Scientist: This site on the DUF7668 domain-containing protein from Flammeovirga sp. SJP92 mixes greasy and polar side chains along a helical face, beside an N-terminal loop carrying both charges. How does a nanobody cover the greasy parts without stranding the polar ones?

The target sequence: MLMIKEVNTHNLKVVVLHIINTLSQLKFKELLDNLEYDEYYNWTPELLENVISNYGFPEESLGEYRISSISDYNEKIISDNIIDHEDGTYSLDFEVPLNGEMSDLTISIEIRKSDNSYKIVLGNIRVM

The starting nanobody: EVQLVESGGGLVQAGGSLRLSCVASGILDDSKLMAWYRQPPGNERDWVATIFRKTIHYADSVKGRFTVSRDNAKNTLYLQMNSLEPEDTATYYCWDLSDDIWGQGTLVTVSS

Computed backbone of the complex, before any changes:
């Protein structure tokens, strides 16, 4: 499971880069094997690909969108969108690049306290 | 506390190769999210690559030229750098994000 020691903008930027770049390589199964996800969403590798390729809509056939790789992410966007729930949980919504351009397709993650670290939990993927 | 020590830096001609090592004083296994960063002279740190288990990502500027690998038996993370360019001149750092530990860095200078 993907874990981080501290919740700060720099650590979360690296987590965001990891998630985006894993998805850009079409490594959907590997992401779900290495990342917890909220059971409410019932993610499978196939659903993840279909939702992303269809701009956030769960279609049966593949759409035309693909997450593009990135080498950096704006730290101000991360710091502005971190929510501290004050119970040992944080959440972060981040937009992802599609077909070479940043889009409003948004991935949500939760950052949950676990022992001396925080685990990264995949939430929803949708247009906000 | 766990320490990370980078080595293998030096002076190299453009087109050359270097292999950097990052040795951990504690256990380094595939459960750690590890990264390579570099800081060009007078500039901010730039992301180079990350590795988590079998998943490796590279910055566009190094893709195809740099290779990350991990030897868990030796508690060592490697960065193989090929086809070096003067723009690769920087201090290279390894980082254990899972434990939030940085190395001290190793200087790479690529001359034209």
């Amino acid at each position: 499971m993907l874990m981080i020691k501290e919740v700060n903008t720099h650590n979360l930027k690296v987590v965001v880069l990891h998630i985006i770049n894993t998805l850009s390589q079409l490594k959907f199964k590997e992401l779900l094997d290495n990342l917890e996800y909220d059971e409410y969403y019932n993610w499978t590798p196939e659903l993840l690909e279909n939702v992303i390729s269809n701009y956030g809509f769960p279609e049966e056939s593949l759409g035309e969108y693909r997450i593009s790789s990135i080498s950096d992410y704006n730290e101000k966007i991360i710091s502005d969108n971190i929510i501290d729930h004050e119970d040992g949980t944080y959440s972060l919504d981040f937009e992802v690049p599609l077909n070479g351009e940043m889009s409003d397709l948004t991935i949500s993650i939760e950052i949950r306290k676990s022992d001396n670290s925080y685990k990264i939990v995949l939430g929803n993927i949708r247009v906000m | 506390e766990v320490q990370l020590v980078e080595s293998g830096g030096g002076l190299v001609q453009a087109g050359g190769s270097l292999r950097l090592s990052c040795v951990a004083s504690g256990i380094l296994d595939d459960s750690k999210l590890m990264a390579w960063y570099r800081q060009p002279p007078g500039n901010e740190r730039d992301w180079v690559a990350t590795i988590f288990r079998k998943t490796i990502h590279y910055a566009d500027s190094v893709k195809g030229r740099f290779t990350v690998s991990r030897d868990n038996a030796k508690n060592t993370l490697y960065l193989q750098m090929n086809s070096l360019e003067p723009e690769d001149t920087a201090t290279y750092y390894c980082w254990d994000l899972s434990d939030d530990i940085w190395g001290q860095g190793t200087l790479v200078t690529v001359s034209s």

Colleague: The structures and binding outcomes here are all computed, not measured. Numbering is sequential along each chain, with no antibody scheme. Each round is compared with the parent sequence, the best design up to then.

Scientist: What does S98G in CDR3 do?

Colleague: Predicted affinity is about the same. S98 hydrogen-bonds to the backbone of target M3 and K5, whereas glycine only brushes that loop, and binder L97 loses target I4. Those contacts seem dispensable here, but the swap isn't kept.

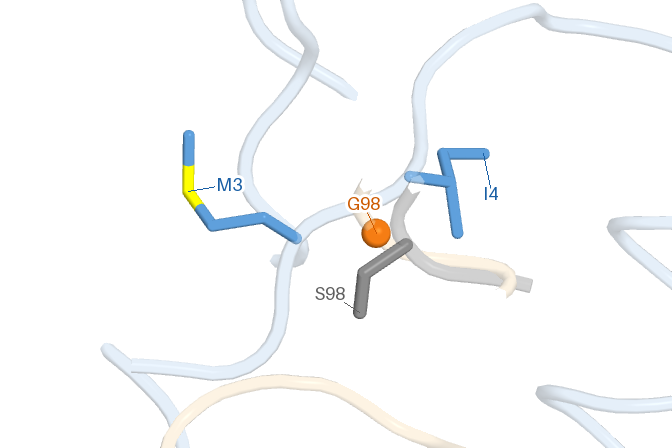
S98G near target M3 and I4, with the old side chain gray, the new one orange and target residues blue. In every panel, a dashed line is a polar contact in that particular model; the text follows the consensus of the predictions, so the two can differ.

Scientist: And L33Y, in CDR1?

Colleague: The modelled interface deteriorates. L33 rests against target L2, a simple hydrophobic pairing. The tyrosine variant has no reliable pose, so poor fit of the larger ring is only a guess.

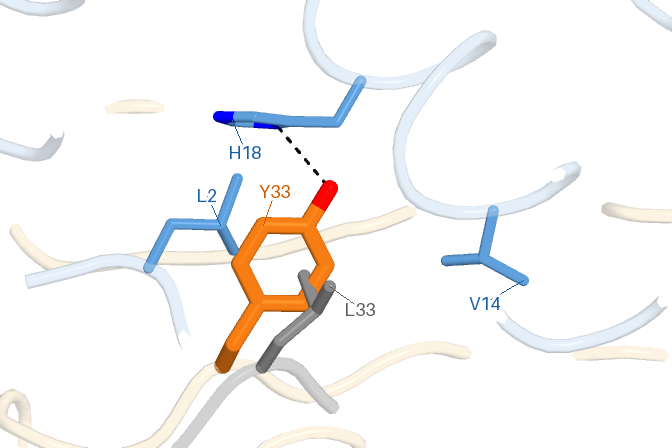
L33Y with target L2, V14 and H18.

Scientist: What about T55Y in CDR2?

Colleague: Predicted affinity is lower. T55 lies against target H18 and T22 on the helix. With tyrosine, the nanobody can't be placed confidently, so its new contacts are unknown.

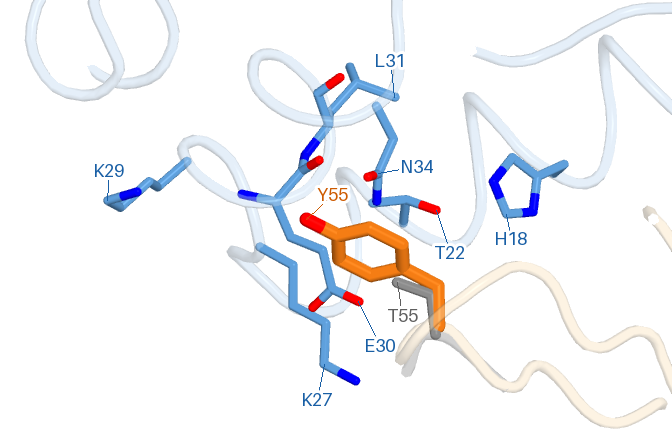
T55Y laid onto the parent's pose, near target H18, T22 and E30.

Scientist: How does L33I fare?

Colleague: It lowers predicted affinity, and the pose is uncertain. Isoleucine is as greasy as leucine but branches nearer the backbone, so shape may matter beside target L2.

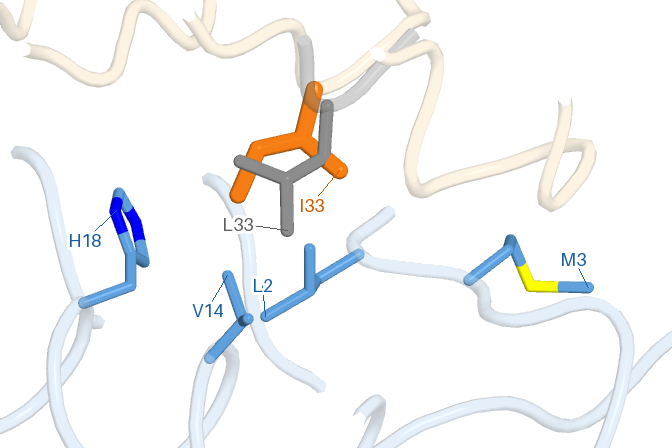
L33I with target L2, V14 and H18.

Scientist: Then T55F?

Colleague: The modelled interface holds level. Phenylalanine keeps target H18 and T22 and reaches K27, E30 and N34. Binder L97 gains a backbone bond to target K5 but loses I4, and binder H57 loses target Q25. Since this ring fits, tyrosine's trouble may be its hydroxyl. T55 stays.

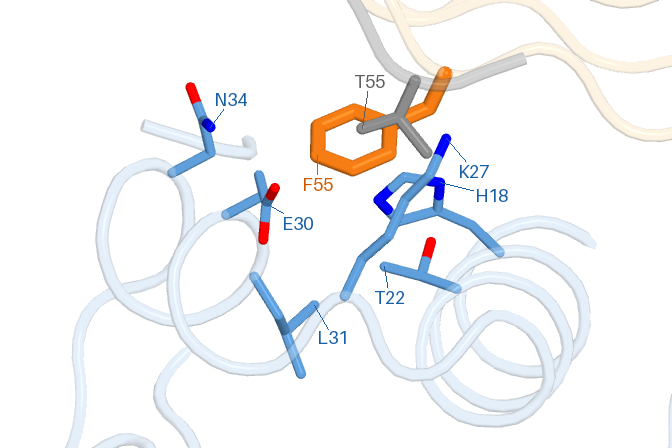
T55F with target H18, T22, K27, E30 and N34.

Scientist: What happens with L97M in CDR3?

Colleague: Predicted affinity drops. L97 nestles against target I4, N11 and V14, where loop meets helix. Methionine yields no trustworthy pose; perhaps its flexible chain fills that space less well.

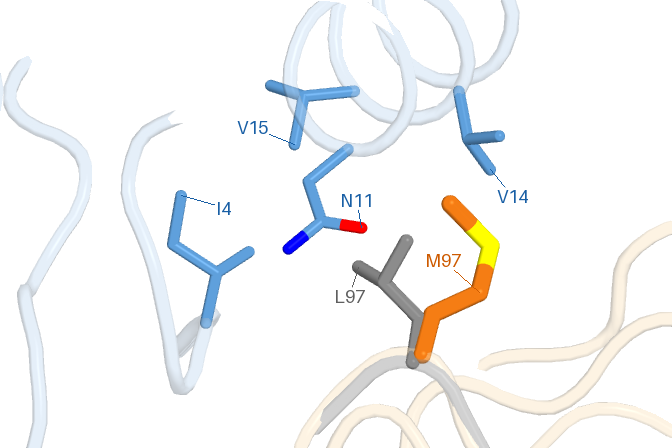
L97M laid onto the parent's pose, near target I4, N11 and V14.

Scientist: And L33H?

Colleague: The modelled interface deteriorates, leaving no dependable pose. A polar ring is plausibly a poor substitute for leucine against target L2.

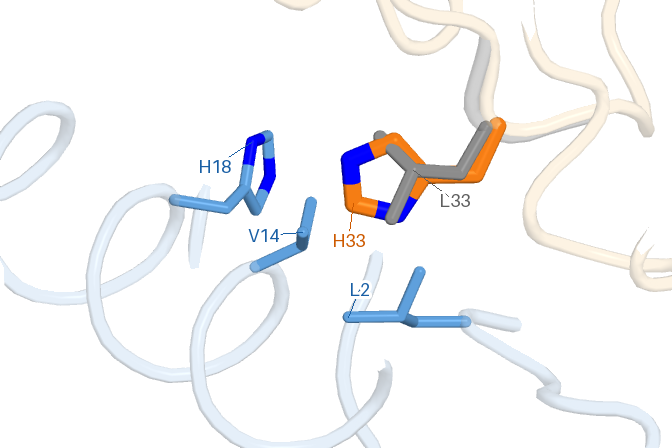
L33H laid onto the parent's pose, near target L2, V14 and H18.

Scientist: What about W95S/D100Y, both in CDR3?

Colleague: Together they give lower predicted affinity. In the parent sequence, W95 covers target H10, N11 and V14, while D100 sits near the like-charged target E6. The variant's placement is unclear, and neither swap can be singled out.

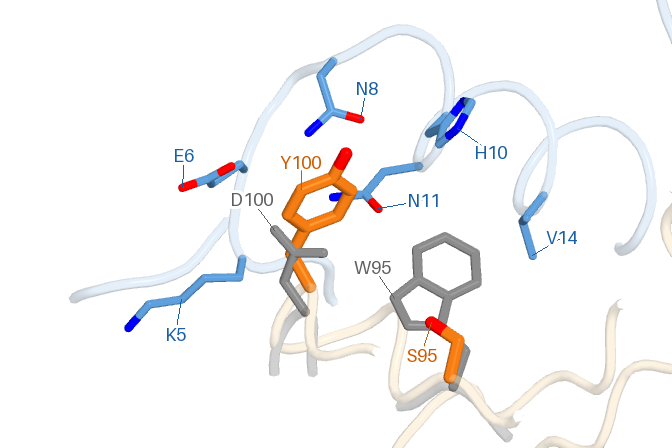
W95S/D100Y with target E6, H10, N11 and V14.

Scientist: How about L97R?

Colleague: Predicted affinity is lower, without a convincing pose. Arginine would bring a long, charged chain to hydrophobic target I4 and V14. With the methionine result, that suggests a preference for leucine's compact, nonpolar shape.

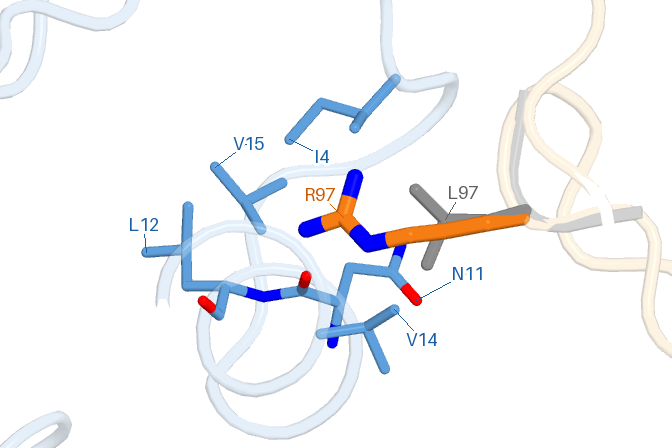
L97R laid onto the parent's pose, near target I4, N11 and V14.

Scientist: What does F52H do in CDR2?

Colleague: The modelled interface deteriorates. F52 spans target L2, H18 and N34. No firm pose emerges for histidine, whose smaller, more polar ring may cover that patch less well.

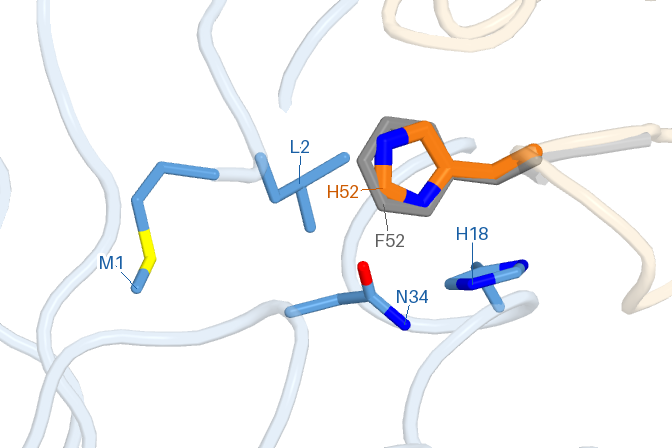
F52H with target L2, H18 and N34.

Scientist: And D100N by itself?

Colleague: Predicted affinity falls. Removing the negative charge near target E6 looks sensible on paper, but the pose becomes unreliable. The contacts don't explain this one.

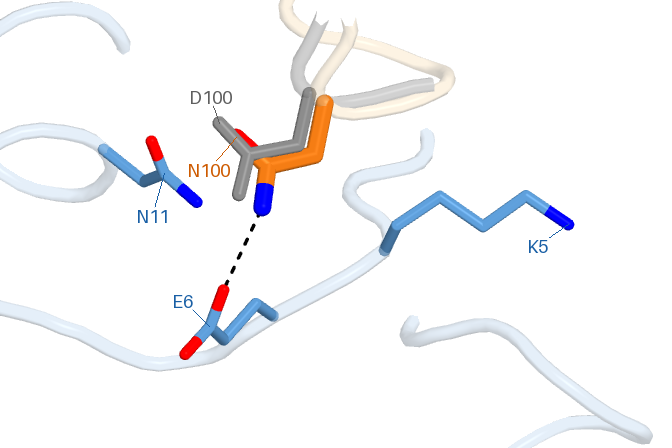
D100N with target K5, E6 and N11.

Scientist: What about I56T/D100F, in CDR2 and CDR3?

Colleague: Predicted affinity is essentially unchanged. Binder 56 only grazes target Q25 either way, and F100 leans on target E6. Binder L33 gains target V14 and V15, and W95 trades packing on target V14 for a hydrogen bond to N11, but S98 loses its loop bonds. The gains and losses may cancel. Neither swap is kept.

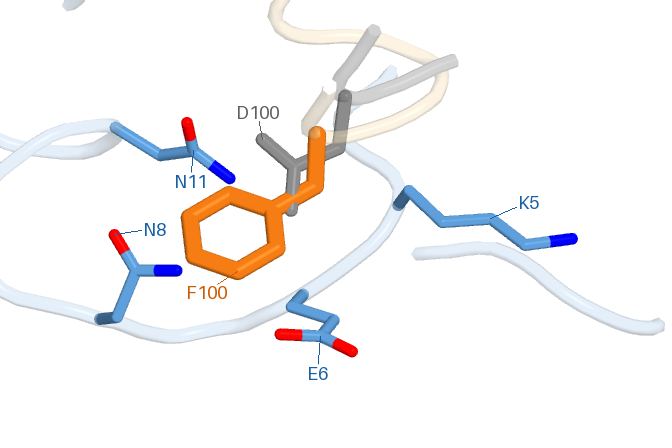
D100F with target K5, E6, N8 and N11.

Scientist: How does T55V do?

Colleague: The modelled interface neither improves nor deteriorates. Valine keeps target H18 and T22 and adds E30, while framework W47 and D60 lose target L17 and S71, respectively. Threonine's hydroxyl appears unnecessary, but T55 remains.

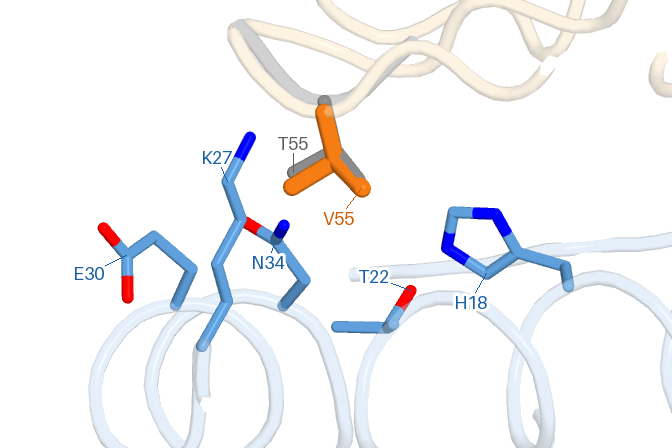
T55V with target H18, T22 and E30.

Scientist: And W95H?

Colleague: The modelled interface improves. Tryptophan presses on target H10, N11 and V14, whereas histidine only skims H10 and N11. Binder L97 loses target I4 and takes over the backbone bond to target K5 from S98. A smaller ring may let CDR3 settle differently, though the contacts don't clearly explain the gain. W95H joins the parent sequence.

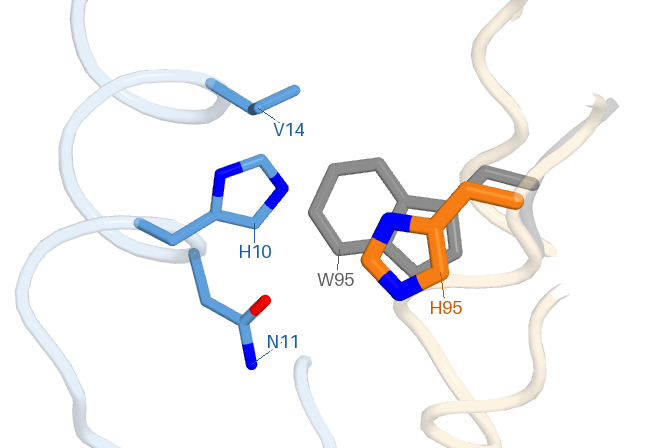
W95H with target H10, N11 and V14.

Scientist: On that background, what does I56K do?

Colleague: Predicted affinity is lower. I56 hardly meets target Q25, and the lysine variant has no credible pose, so the contacts offer no reason.

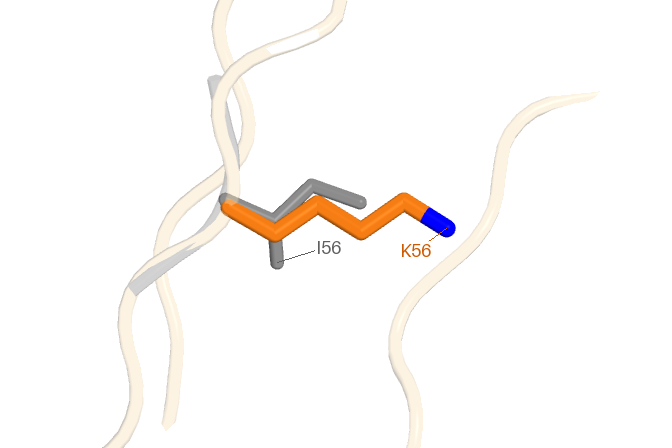
I56K, with no target residue close enough to draw.

Scientist: What about S98Y?

Colleague: Predicted affinity stays about level. Serine's hydrogen bond to the backbone of target M3 gives way to ring packing on M3 and a backbone bond with target K5. It looks like an even trade, and the parent sequence stands.

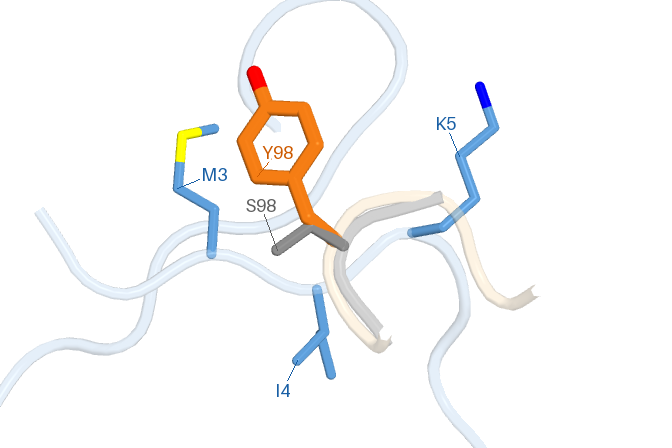
S98Y with target M3, I4 and K5.

Scientist: And H57Y/D99Q, in CDR2 and CDR3?

Colleague: The modelled interface deteriorates sharply, with no reliable pose. H57 lies against target H18, N21 and T22, hydrogen-bonding to the backbone of H18 and T22 and to the T22 side chain. D99 just grazes target K5. Disrupting the histidine's network is a plausible cause, but the swaps aren't separated.

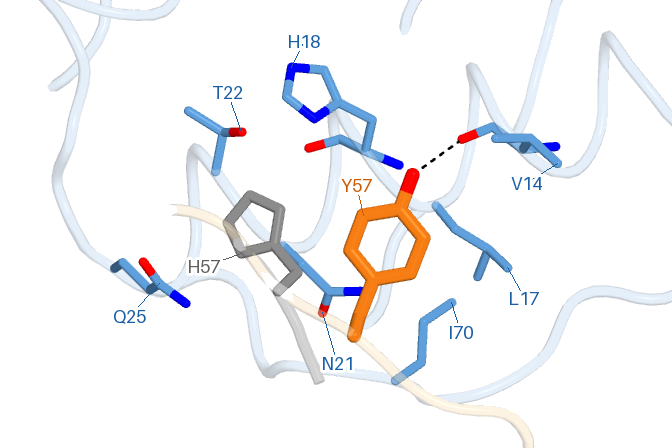
H57Y with target H18, N21, T22 and Q25.

Scientist: How does F52L/S98L fare?

Colleague: Predicted affinity is far lower, and the placement is uncertain. In this parent sequence, F52 covers target M1, L2 and N34, and S98 bonds to the backbone of target M3. The pair removes both an aromatic ring and a hydroxyl. Position 98 tolerates glycine and tyrosine, which casts suspicion on F52L without proving it.

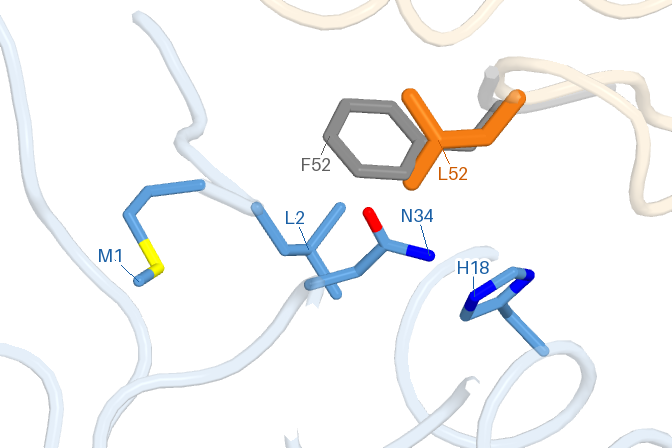
F52L with target M1, L2, H18 and N34.

Scientist: What about I56L/S98Y?

Colleague: Predicted affinity is far higher. Where I56 only grazes target Q25, L56 hydrogen-bonds to it through its backbone. Y98 replaces serine's bond to target M3 with packing across M3, I4, K5 and S117, plus a backbone bond with K5. Binder D99 gains a salt bridge to target K5, L33 reaches target H18, and L97 regains target I4 while giving up its K5 bond. Binder W47 loses target L17, and T55 loses target H18.

Since S98Y alone changes little, I56L seems to matter, either itself or in partnership with the tyrosine; it isn't tried alone. Both are kept.

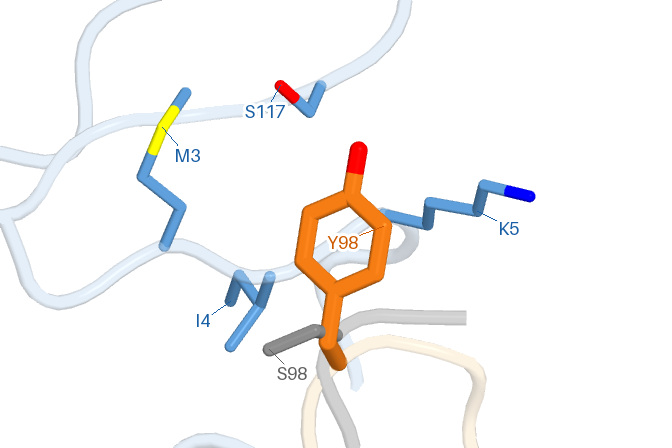
S98Y with target M3, I4, K5 and S117.

Scientist: Which design comes out best overall?

Colleague: The one carrying I56L/W95H/S98Y. Its predicted affinity is far higher than the starting nanobody's, though confidence in the modelled interface is only moderate.

Its sequence: EVQLVESGGGLVQAGGSLRLSCVASGILDDSKLMAWYRQPPGNERDWVATIFRKTLHYADSVKGRFTVSRDNAKNTLYLQMNSLEPEDTATYYCHDLYDDIWGQGTLVTVSS

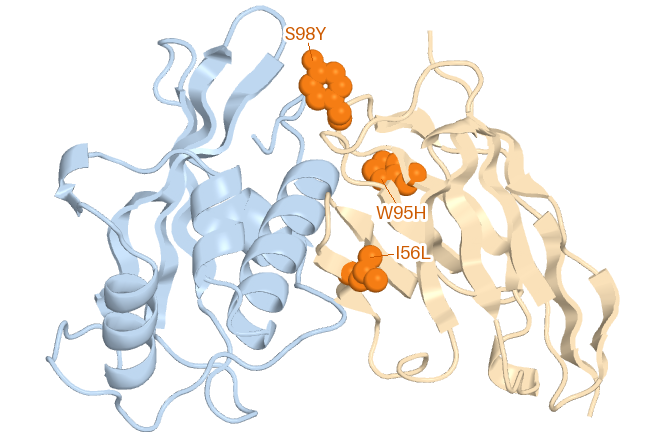
The final complex, with the target pale blue, the binder pale orange and side chains that differ from the start as orange spheres.

Scientist: So what does this target want from a binder?

Colleague: The predictions favor a hydrophobic core: binder L33 against target L2, V14 and H18, L97 against target I4, N11 and V14, and the F52 ring over target L2, H18 and N34. Around it lie hydrogen bonds from binder H57 to target T22, R53 to target N34, and the backbones of L56 and D60 to target Q25 and S71. Framework W47 and W102 add packing.

They also favor histidine over tryptophan at binder 95, and leucine at 56 combined with tyrosine at 98, whose ring lies along the target's N-terminal loop while D99 pairs with target K5. Binder 55 accepts threonine, valine or phenylalanine.

They argue against replacing L33 or L97, even with the similar greasy residues tried, and against histidine at 52, tyrosine at 55, lysine at 56 and asparagine at 100, despite the like charges of binder D100 and target E6. The pairs H57Y/D99Q and F52L/S98L carry the steepest predicted cost.